# Reading a nanobody's interface with Rap1a

The target, a bacterial Rap1a immunity protein domain-containing protein: MKRILAAVVIIMACASNSGAEETFKTVSLSSYLESRDNGGASFELIKSFVNGVADGYSWANIDTEGTWGKQFFCPPEHLAVSRDDYLDILDEYIKRNKGWLADDTPIQPIMIKSLIDEFPCKR

The starting binder, a 117-residue nanobody: QVQLAESGGGLVQPGGSLRLSCSASGGTKGIKVMGWYRQAPGKQRELVASIYGRSSGTTNYADSVKGRFTISRDNVEKRVYLEMNNLKPEDTAVYYCNAYVGADEYWGQGTQVTVSS

Predicted starting complex, target first:
């Protein structure tokens, strides 16, 4: 199980080298859920990936706010959000929307939608 | 609409303790974040502490109060507390309860805390 996340990362990095139409693979919904059910070191690696995705969206949100005065999601000022909080936000969104989400859906678009749902902006 | 009511302020000597309470009423189901801010005369309102209502209960504190103040939340009673220990004259301010429901922000009327010998 430890090598599954590393192999997925390596495959994603290596898939762009061939010029062939080999698509990058990322952590899918089914992969995330399976790793969460299994736990252990493989889930710790996937948690780190998912938190990196959330962190990237959070920094992009800050940059777009500073550059264009616009945010994709609007967390309260001075709110501290932990890495476990981001996973809770993601897990709750998945639970509510399981019937709409295909098993092969990448986790990245699911994460941004979960953040928008949790921290709506004023219209 | 959420209504917030603070209590527990007062006059206390340096080194003393106070416990502030804030009760929320009205449409409280959607409250995700609560916190305490303070404003001293002639100064801007500043964060004291905030608490996220997710399972971890993640907190944030101003550097000036870390180790002395503790925020906590009672999700059943829809209350937030601020335990203030080792109070200093610079903690003198009006303390305000704050809450977020979705994108909307709500404030209490404030409670005075005065730290003086």
């Amino acid at each position: 199980m430890k090598r599954i996340l590393a192999a997925v990362v390596i495959i994603m990095a290596c898939a762009s080298n061939s010029g062939a139409e080999e698509t990058f693979k990322t952590v899918s919904l089914s992969s995330y859920l399976e790793s969460r059910d299994n736990g252990g070191a493989s889930f710790e690696l996937i948690k780190s990936f998912v938190n990196g995705v959330a962190d990237g969206y959070s920094w992009a949100n800050i940059d777009t706010e500073g550059t264009w005065g616009k945010q994709f999601f609007c967390p309260p000022e001075h709110l501290a959000v932990s890495r476990d909080d981001y996973l809770d936000i993601l897990d709750e969104y998945i639970k509510r929307n399981k019937g709409w989400l295909a098993d092969d859906t990448p986790i990245q678009p699911i994460m941004i939608k979960s953040l928008i749902d949790e921290f709506p902006c004023k219209r | 609409q959420v209504q917030l009511a603070e209590s527990g302020g007062g006059l206390v000597q340096p080194g003393g303790s106070l416990r502030l309470s804030c009760s929320a009423s009205g449409g409280t189901k959607g409250i995700k974040v609560m916190g305490w801010y303070r404003q001293a005369p002639g100064k801007q309102r500043e964060l004291v502490a905030s608490i996220y209502g997710r399972s971890s209960g993640t907190t944030n504190y101003a550097d000036s109060v870390k180790g002395r103040f503790t925020i906590s939340r009672d999700n059943v009673e829809k209350r937030v507390y601020l335990e203030m220990n080792n109070l200093k004259p610079e903690d003198t301010a009006v303390y305000y309860c704050n809450a977020y429901v979705g994108a909307d922000e709500y404030w209490g009327q404030g409670t005075q805390v005065t730290v003086s010998s």

The target site combines a loop (P76 to S82), acid-rich helical surfaces (D84 to E92, plus E118) and a tail (F119 to K122). Numbering is sequential along each chain, rather than by an antibody scheme. All structures and outcomes come from computational prediction, not measurement. Each design mutates the parent, the best binder so far.

## CDR1 and the CDR2 tip

Problem: Binder V33 rests on target P76 and L79. What does V33I do to predicted affinity?

Solution: It raises it. Isoleucine keeps both contacts and reaches target F119, probably filling this hydrophobic patch better. Binder K32 also gains a salt bridge to target E92. This design becomes the parent.

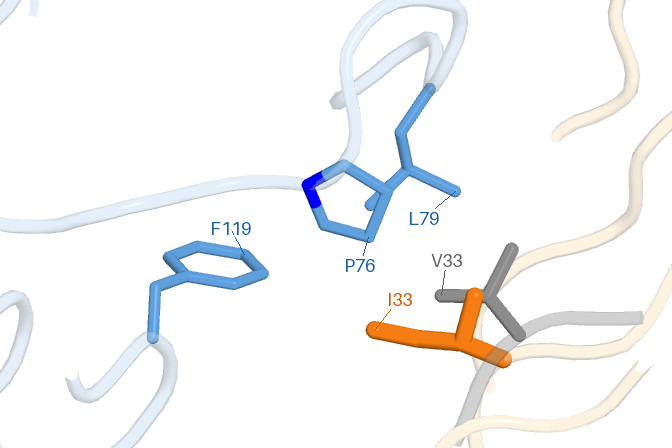
V33I beside target P76, L79 and F119, with the old side chain gray, the new one orange and target residues blue. Throughout, dashed lines are the polar contacts of just the one model drawn; a bond that most other predictions lack is treated as absent in the text.

Problem: In this parent, S55 has no steady contact. Would S55R be worth keeping?

Solution: Yes, predicted binding improves. Arginine forms a salt bridge with target D88, which apparently outweighs losing the K32 bridge to target E92 and Y52's contact with target I89. S55R carries forward.

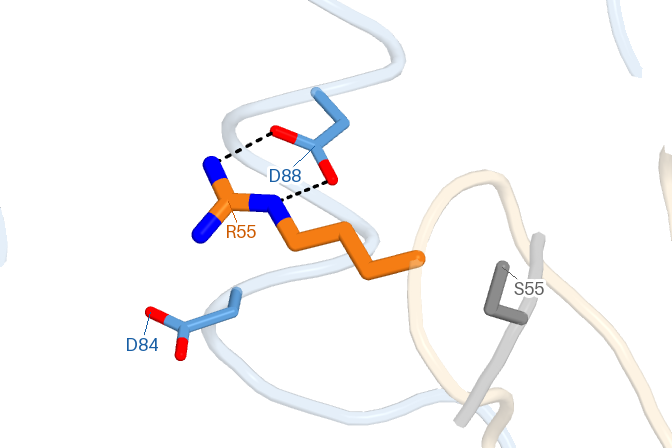
S55R near target D84 and D88, with the old binder laid onto the new pose.

Problem: Binder R54 forms salt bridges with target E92 and E118. What would you expect from R54F?

Solution: Expect roughly unchanged binding. Phenylalanine lies against target D88, I89, E92 and E118, so packing may compensate for the lost charge pairs. The parent stays.

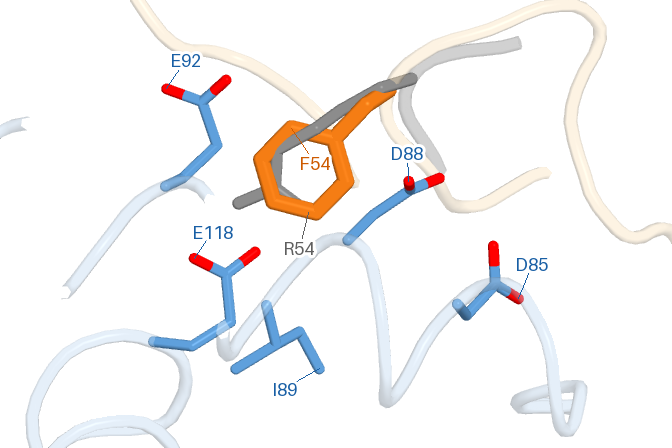
R54F among target D85, D88, I89, E92 and E118.

Problem: Binder Y52 nestles against target L79, V81, D85 and F119 and hydrogen-bonds to E118. Which is predicted to bind more tightly, Y52H or the parent?

Solution: The parent, by far. The variant cannot be placed reliably on the target. Histidine is probably too short and polar to both cover the hydrophobic residues and reach E118.

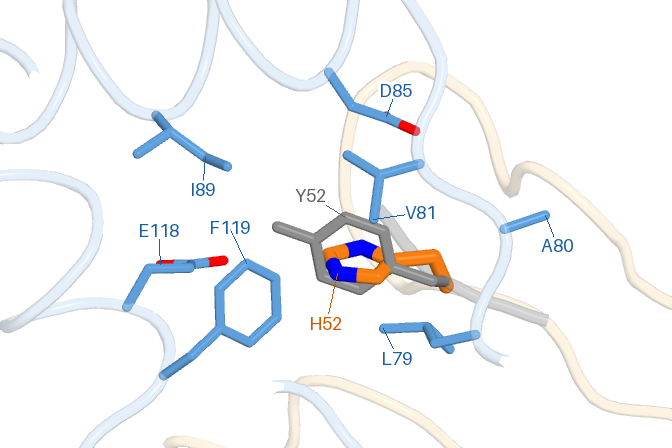
Y52H laid onto the parent's pose, near target L79, V81, E118 and F119.

## Around the target's loop

Problem: Binder K32 forms a salt bridge with target E118, and Y100 leans on target P76. True or false: K32R/Y100M would outperform the parent.

Solution: False, it is predicted to underperform and is dropped. Both positions keep their contacts, but binder R54 trades its bridge to target E92 for packing and sits near the like-charged target R96. That may explain the decline, though neither mutation can be singled out.

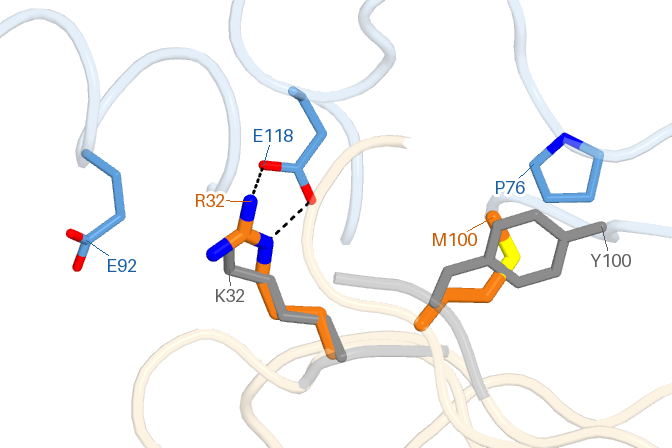
K32R/Y100M with target P76, E92 and E118.

Problem: Binder S50 only grazes target H78 and L79, while Y100 rests on P76. What does S50N/Y100H do to predicted affinity?

Solution: It raises it. Asparagine hydrogen-bonds to the backbone of target H78, and histidine keeps the P76 contact. The new bond is a plausible cause, but the mutations arrive together. Both carry forward.

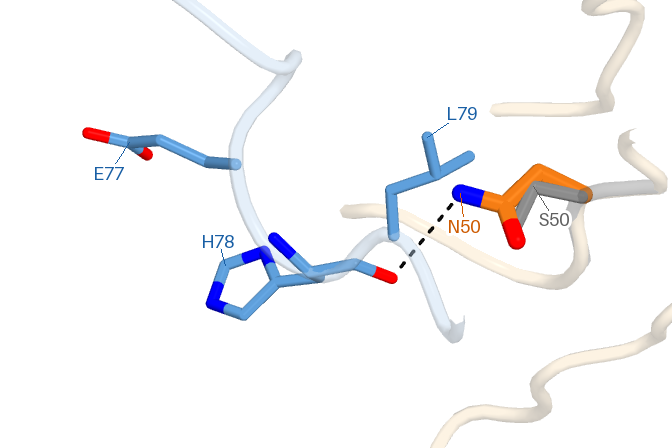
S50N beside target E77, H78 and L79.

Problem: Binder I33 covers target P76, L79 and F119, while Y52 touches target L79, V81, D85, E118 and F119. Would I33A/Y52T be worth keeping?

Solution: No, predicted binding declines sharply, and no convincing complex emerges. Shrinking both side chains likely leaves their shared hydrophobic patch uncovered.

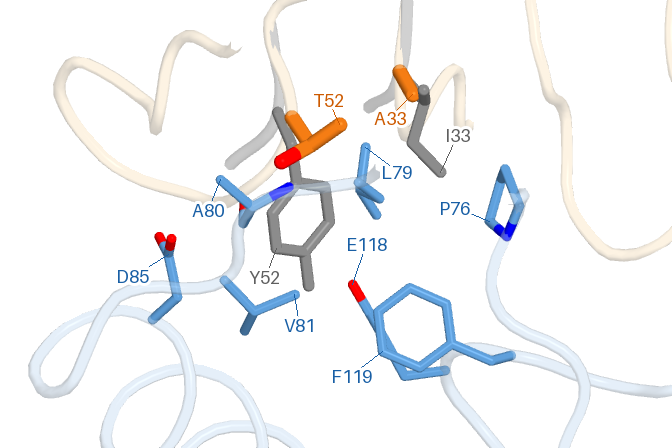
I33A/Y52T laid onto the parent's pose, near target P76, L79, V81 and F119.

## CDR2 and the acidic surface

Problem: Binder T58 sits on target A80 and hydrogen-bonds to S82 and D85. What would you expect from T58H?

Solution: Expect much weaker binding, so the parent stays. Histidine touches target A80 and S82 but makes neither hydrogen bond. The spot seems suited to a compact hydroxyl side chain.

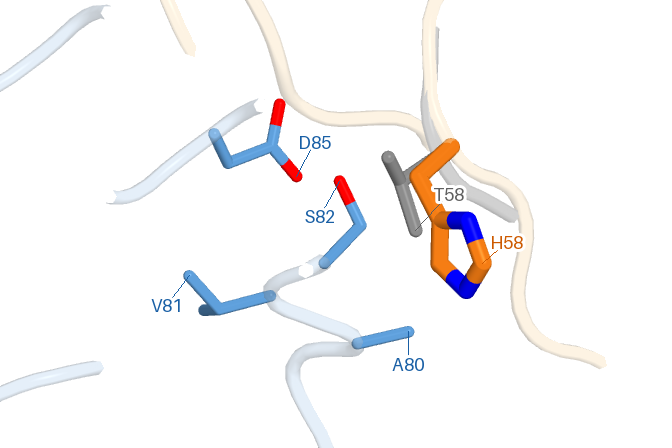
T58H beside target A80, V81, S82 and D85.

Problem: Binder R55 now forms salt bridges with target D84 and D88. Which is predicted to bind more tightly, R55I or the parent?

Solution: The parent. Isoleucine finds no lasting contact, and binder R54 loses its packing on target D88 and its bridge to E118. As with serine, a shorter, neutral side chain seems to offer the aspartates little.

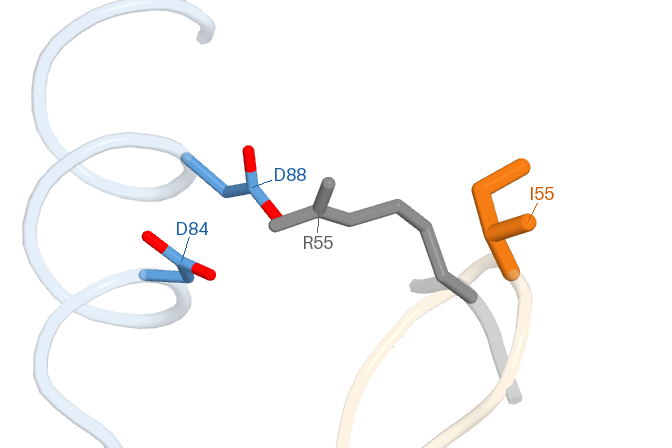
R55I near target D84 and D88.

## CDR2 and CDR3

Problem: Binder R54 lies along target D88 and I89 and bridges to E92 and E118, while H100 touches target P76. True or false: R54Y/H100K would outperform the parent.

Solution: False, it is predicted to fall far short, with no dependable binding mode. Phenylalanine was tolerated at 54 in an earlier parent, which casts some suspicion on the lysine, but tyrosine's hydroxyl or the combination could be responsible.

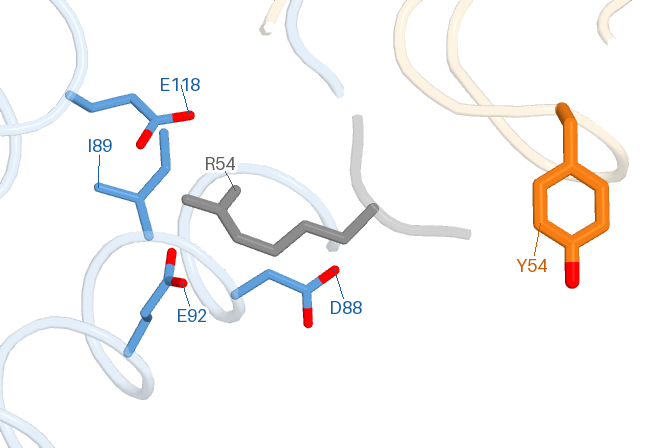
R54Y laid onto the parent's pose, near target D88, I89, E92 and E118.

Problem: Binder N50 hydrogen-bonds to target H78's backbone, and A103 meets target P120 and K122. What does N50F/A103F do to predicted affinity?

Solution: It lowers it greatly, leaving the pose uncertain, and the parent stays. Phenylalanine's side chain cannot make the hydrogen bond, and either ring might crowd the interface.

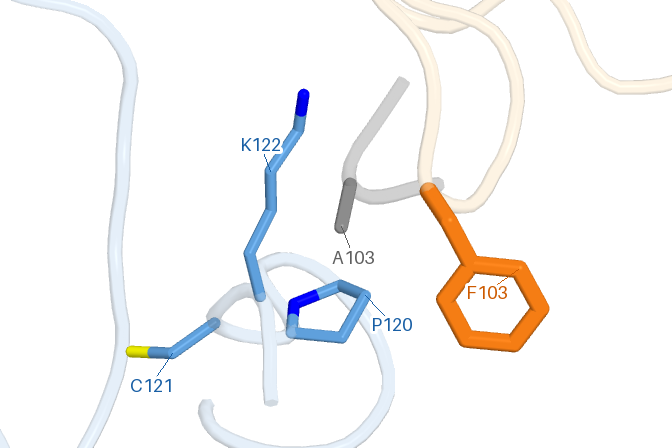
A103F laid onto the parent's pose, near target P120, C121 and K122.

Problem: Binder H100 rests on target P76, and G102 just brushes target P120. Would H100I/G102T be worth keeping?

Solution: No, predicted binding declines. Both contacts persist, but binder R54 slips off target D88 and A103 off target P120. Either branched side chain might shift CDR3.

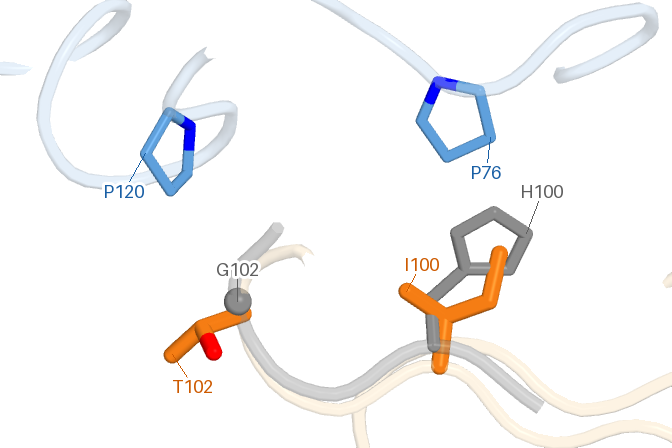
H100I/G102T with target P76 and P120.

Problem: Binder Y52 covers target L79, V81, D85 and F119 and hydrogen-bonds to E118. What would you expect from Y52R?

Solution: Expect far weaker binding, so the parent stays. No credible pose forms despite the nearby acids. Like histidine and threonine, arginine probably cannot replace tyrosine's broad hydrophobic face.

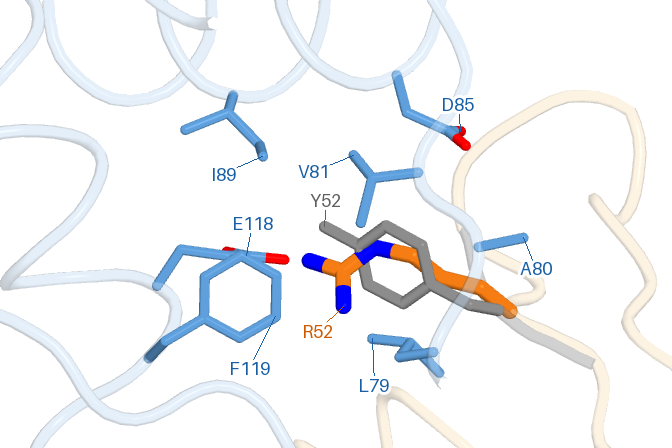
Y52R laid onto the parent's pose, near target L79, V81, D85, E118 and F119.

## Along the target's loop

Problem: Binder T58 touches target A80 and hydrogen-bonds to S82 and D85. Which is predicted to bind more tightly, T58R or the parent?

Solution: The parent, by a wide margin. Arginine touches target A80, hydrogen-bonds to S82 and forms a salt bridge with D85, so the contacts don't explain the loss. Since histidine also fared badly, size may be the problem.

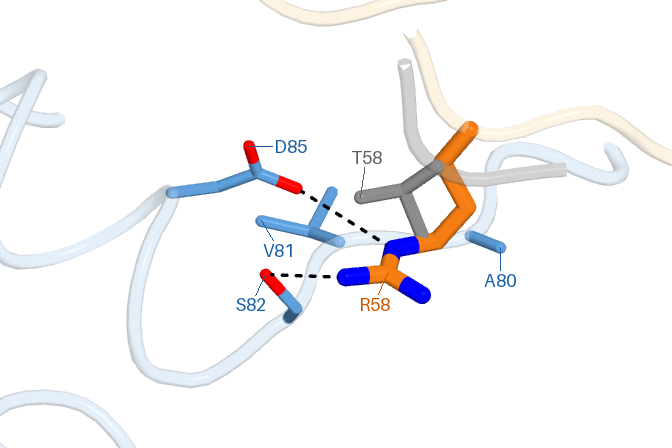
T58R beside target A80, V81, S82 and D85.

Problem: Binder N50 hydrogen-bonds to the backbone of target H78. True or false: N50G would outperform the parent.

Solution: False, it is predicted to do far worse, with no trustworthy pose. Serine managed without this bond, so glycine may also leave a cavity or loosen the binder's backbone.

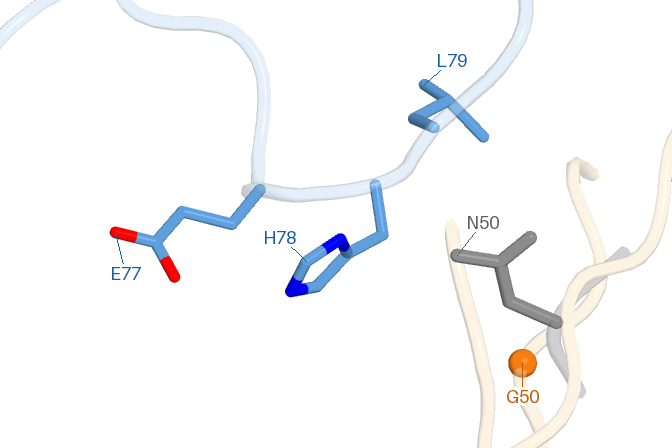
N50G laid onto the parent's pose, near target E77, H78 and L79.

Problem: Binder H100 leans on target P76. What does H100L do to predicted affinity?

Solution: It lowers it, and the parent stays. Leucine still touches P76. Binder R55 gains packing on target D88, while R54 loses it and nears the positive target R96. A flat ring may suit the proline better, though the local contacts don't show why.

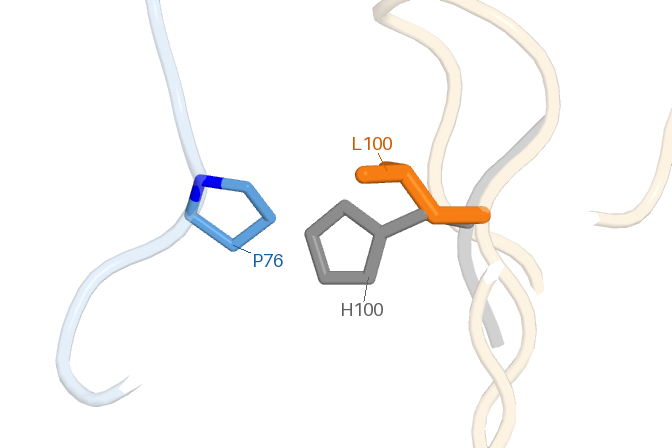
H100L beside target P76.

## The whole interface

The best design carries V33I/S50N/S55R/Y100H. It has a confidently modelled interface and is predicted to bind far better than the starting nanobody.

Its sequence: QVQLAESGGGLVQPGGSLRLSCSASGGTKGIKIMGWYRQAPGKQRELVANIYGRRSGTTNYADSVKGRFTISRDNVEKRVYLEMNNLKPEDTAVYYCNAHVGADEYWGQGTQVTVSS

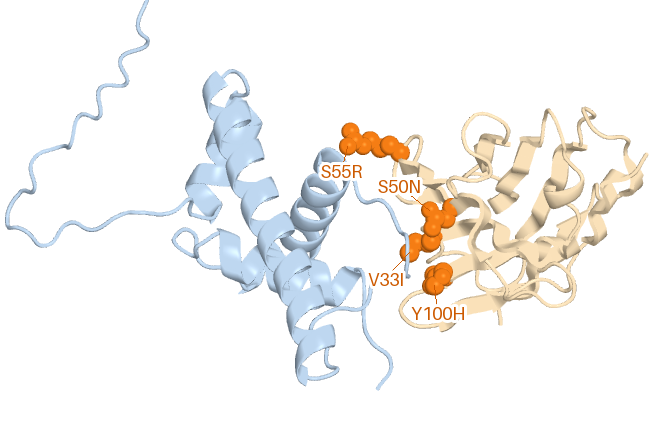
The final complex, with the target pale blue, the binder pale orange and side chains that differ from the start as orange spheres.

The predictions favor a hydrophobic center, with binder I33 and Y52 covering target L79 and F119. Beside it, they favor modest polar side chains: N50 for target H78's backbone and T58 for target S82 and D85. At the acidic rim, binder R55 pairs with target D84 and D88, while K32 and R54 meet target E92 and E118, although phenylalanine also serves at 54. Against target P76, histidine is preferred to leucine at binder position 100.

The predictions disfavor replacing Y52, enlarging T58, reducing N50 to glycine or swapping R55 for a hydrophobic residue. Even on this acidic target, positive charge is favored only where it fits: arginine helps at 55 but costs heavily at 52 and 58.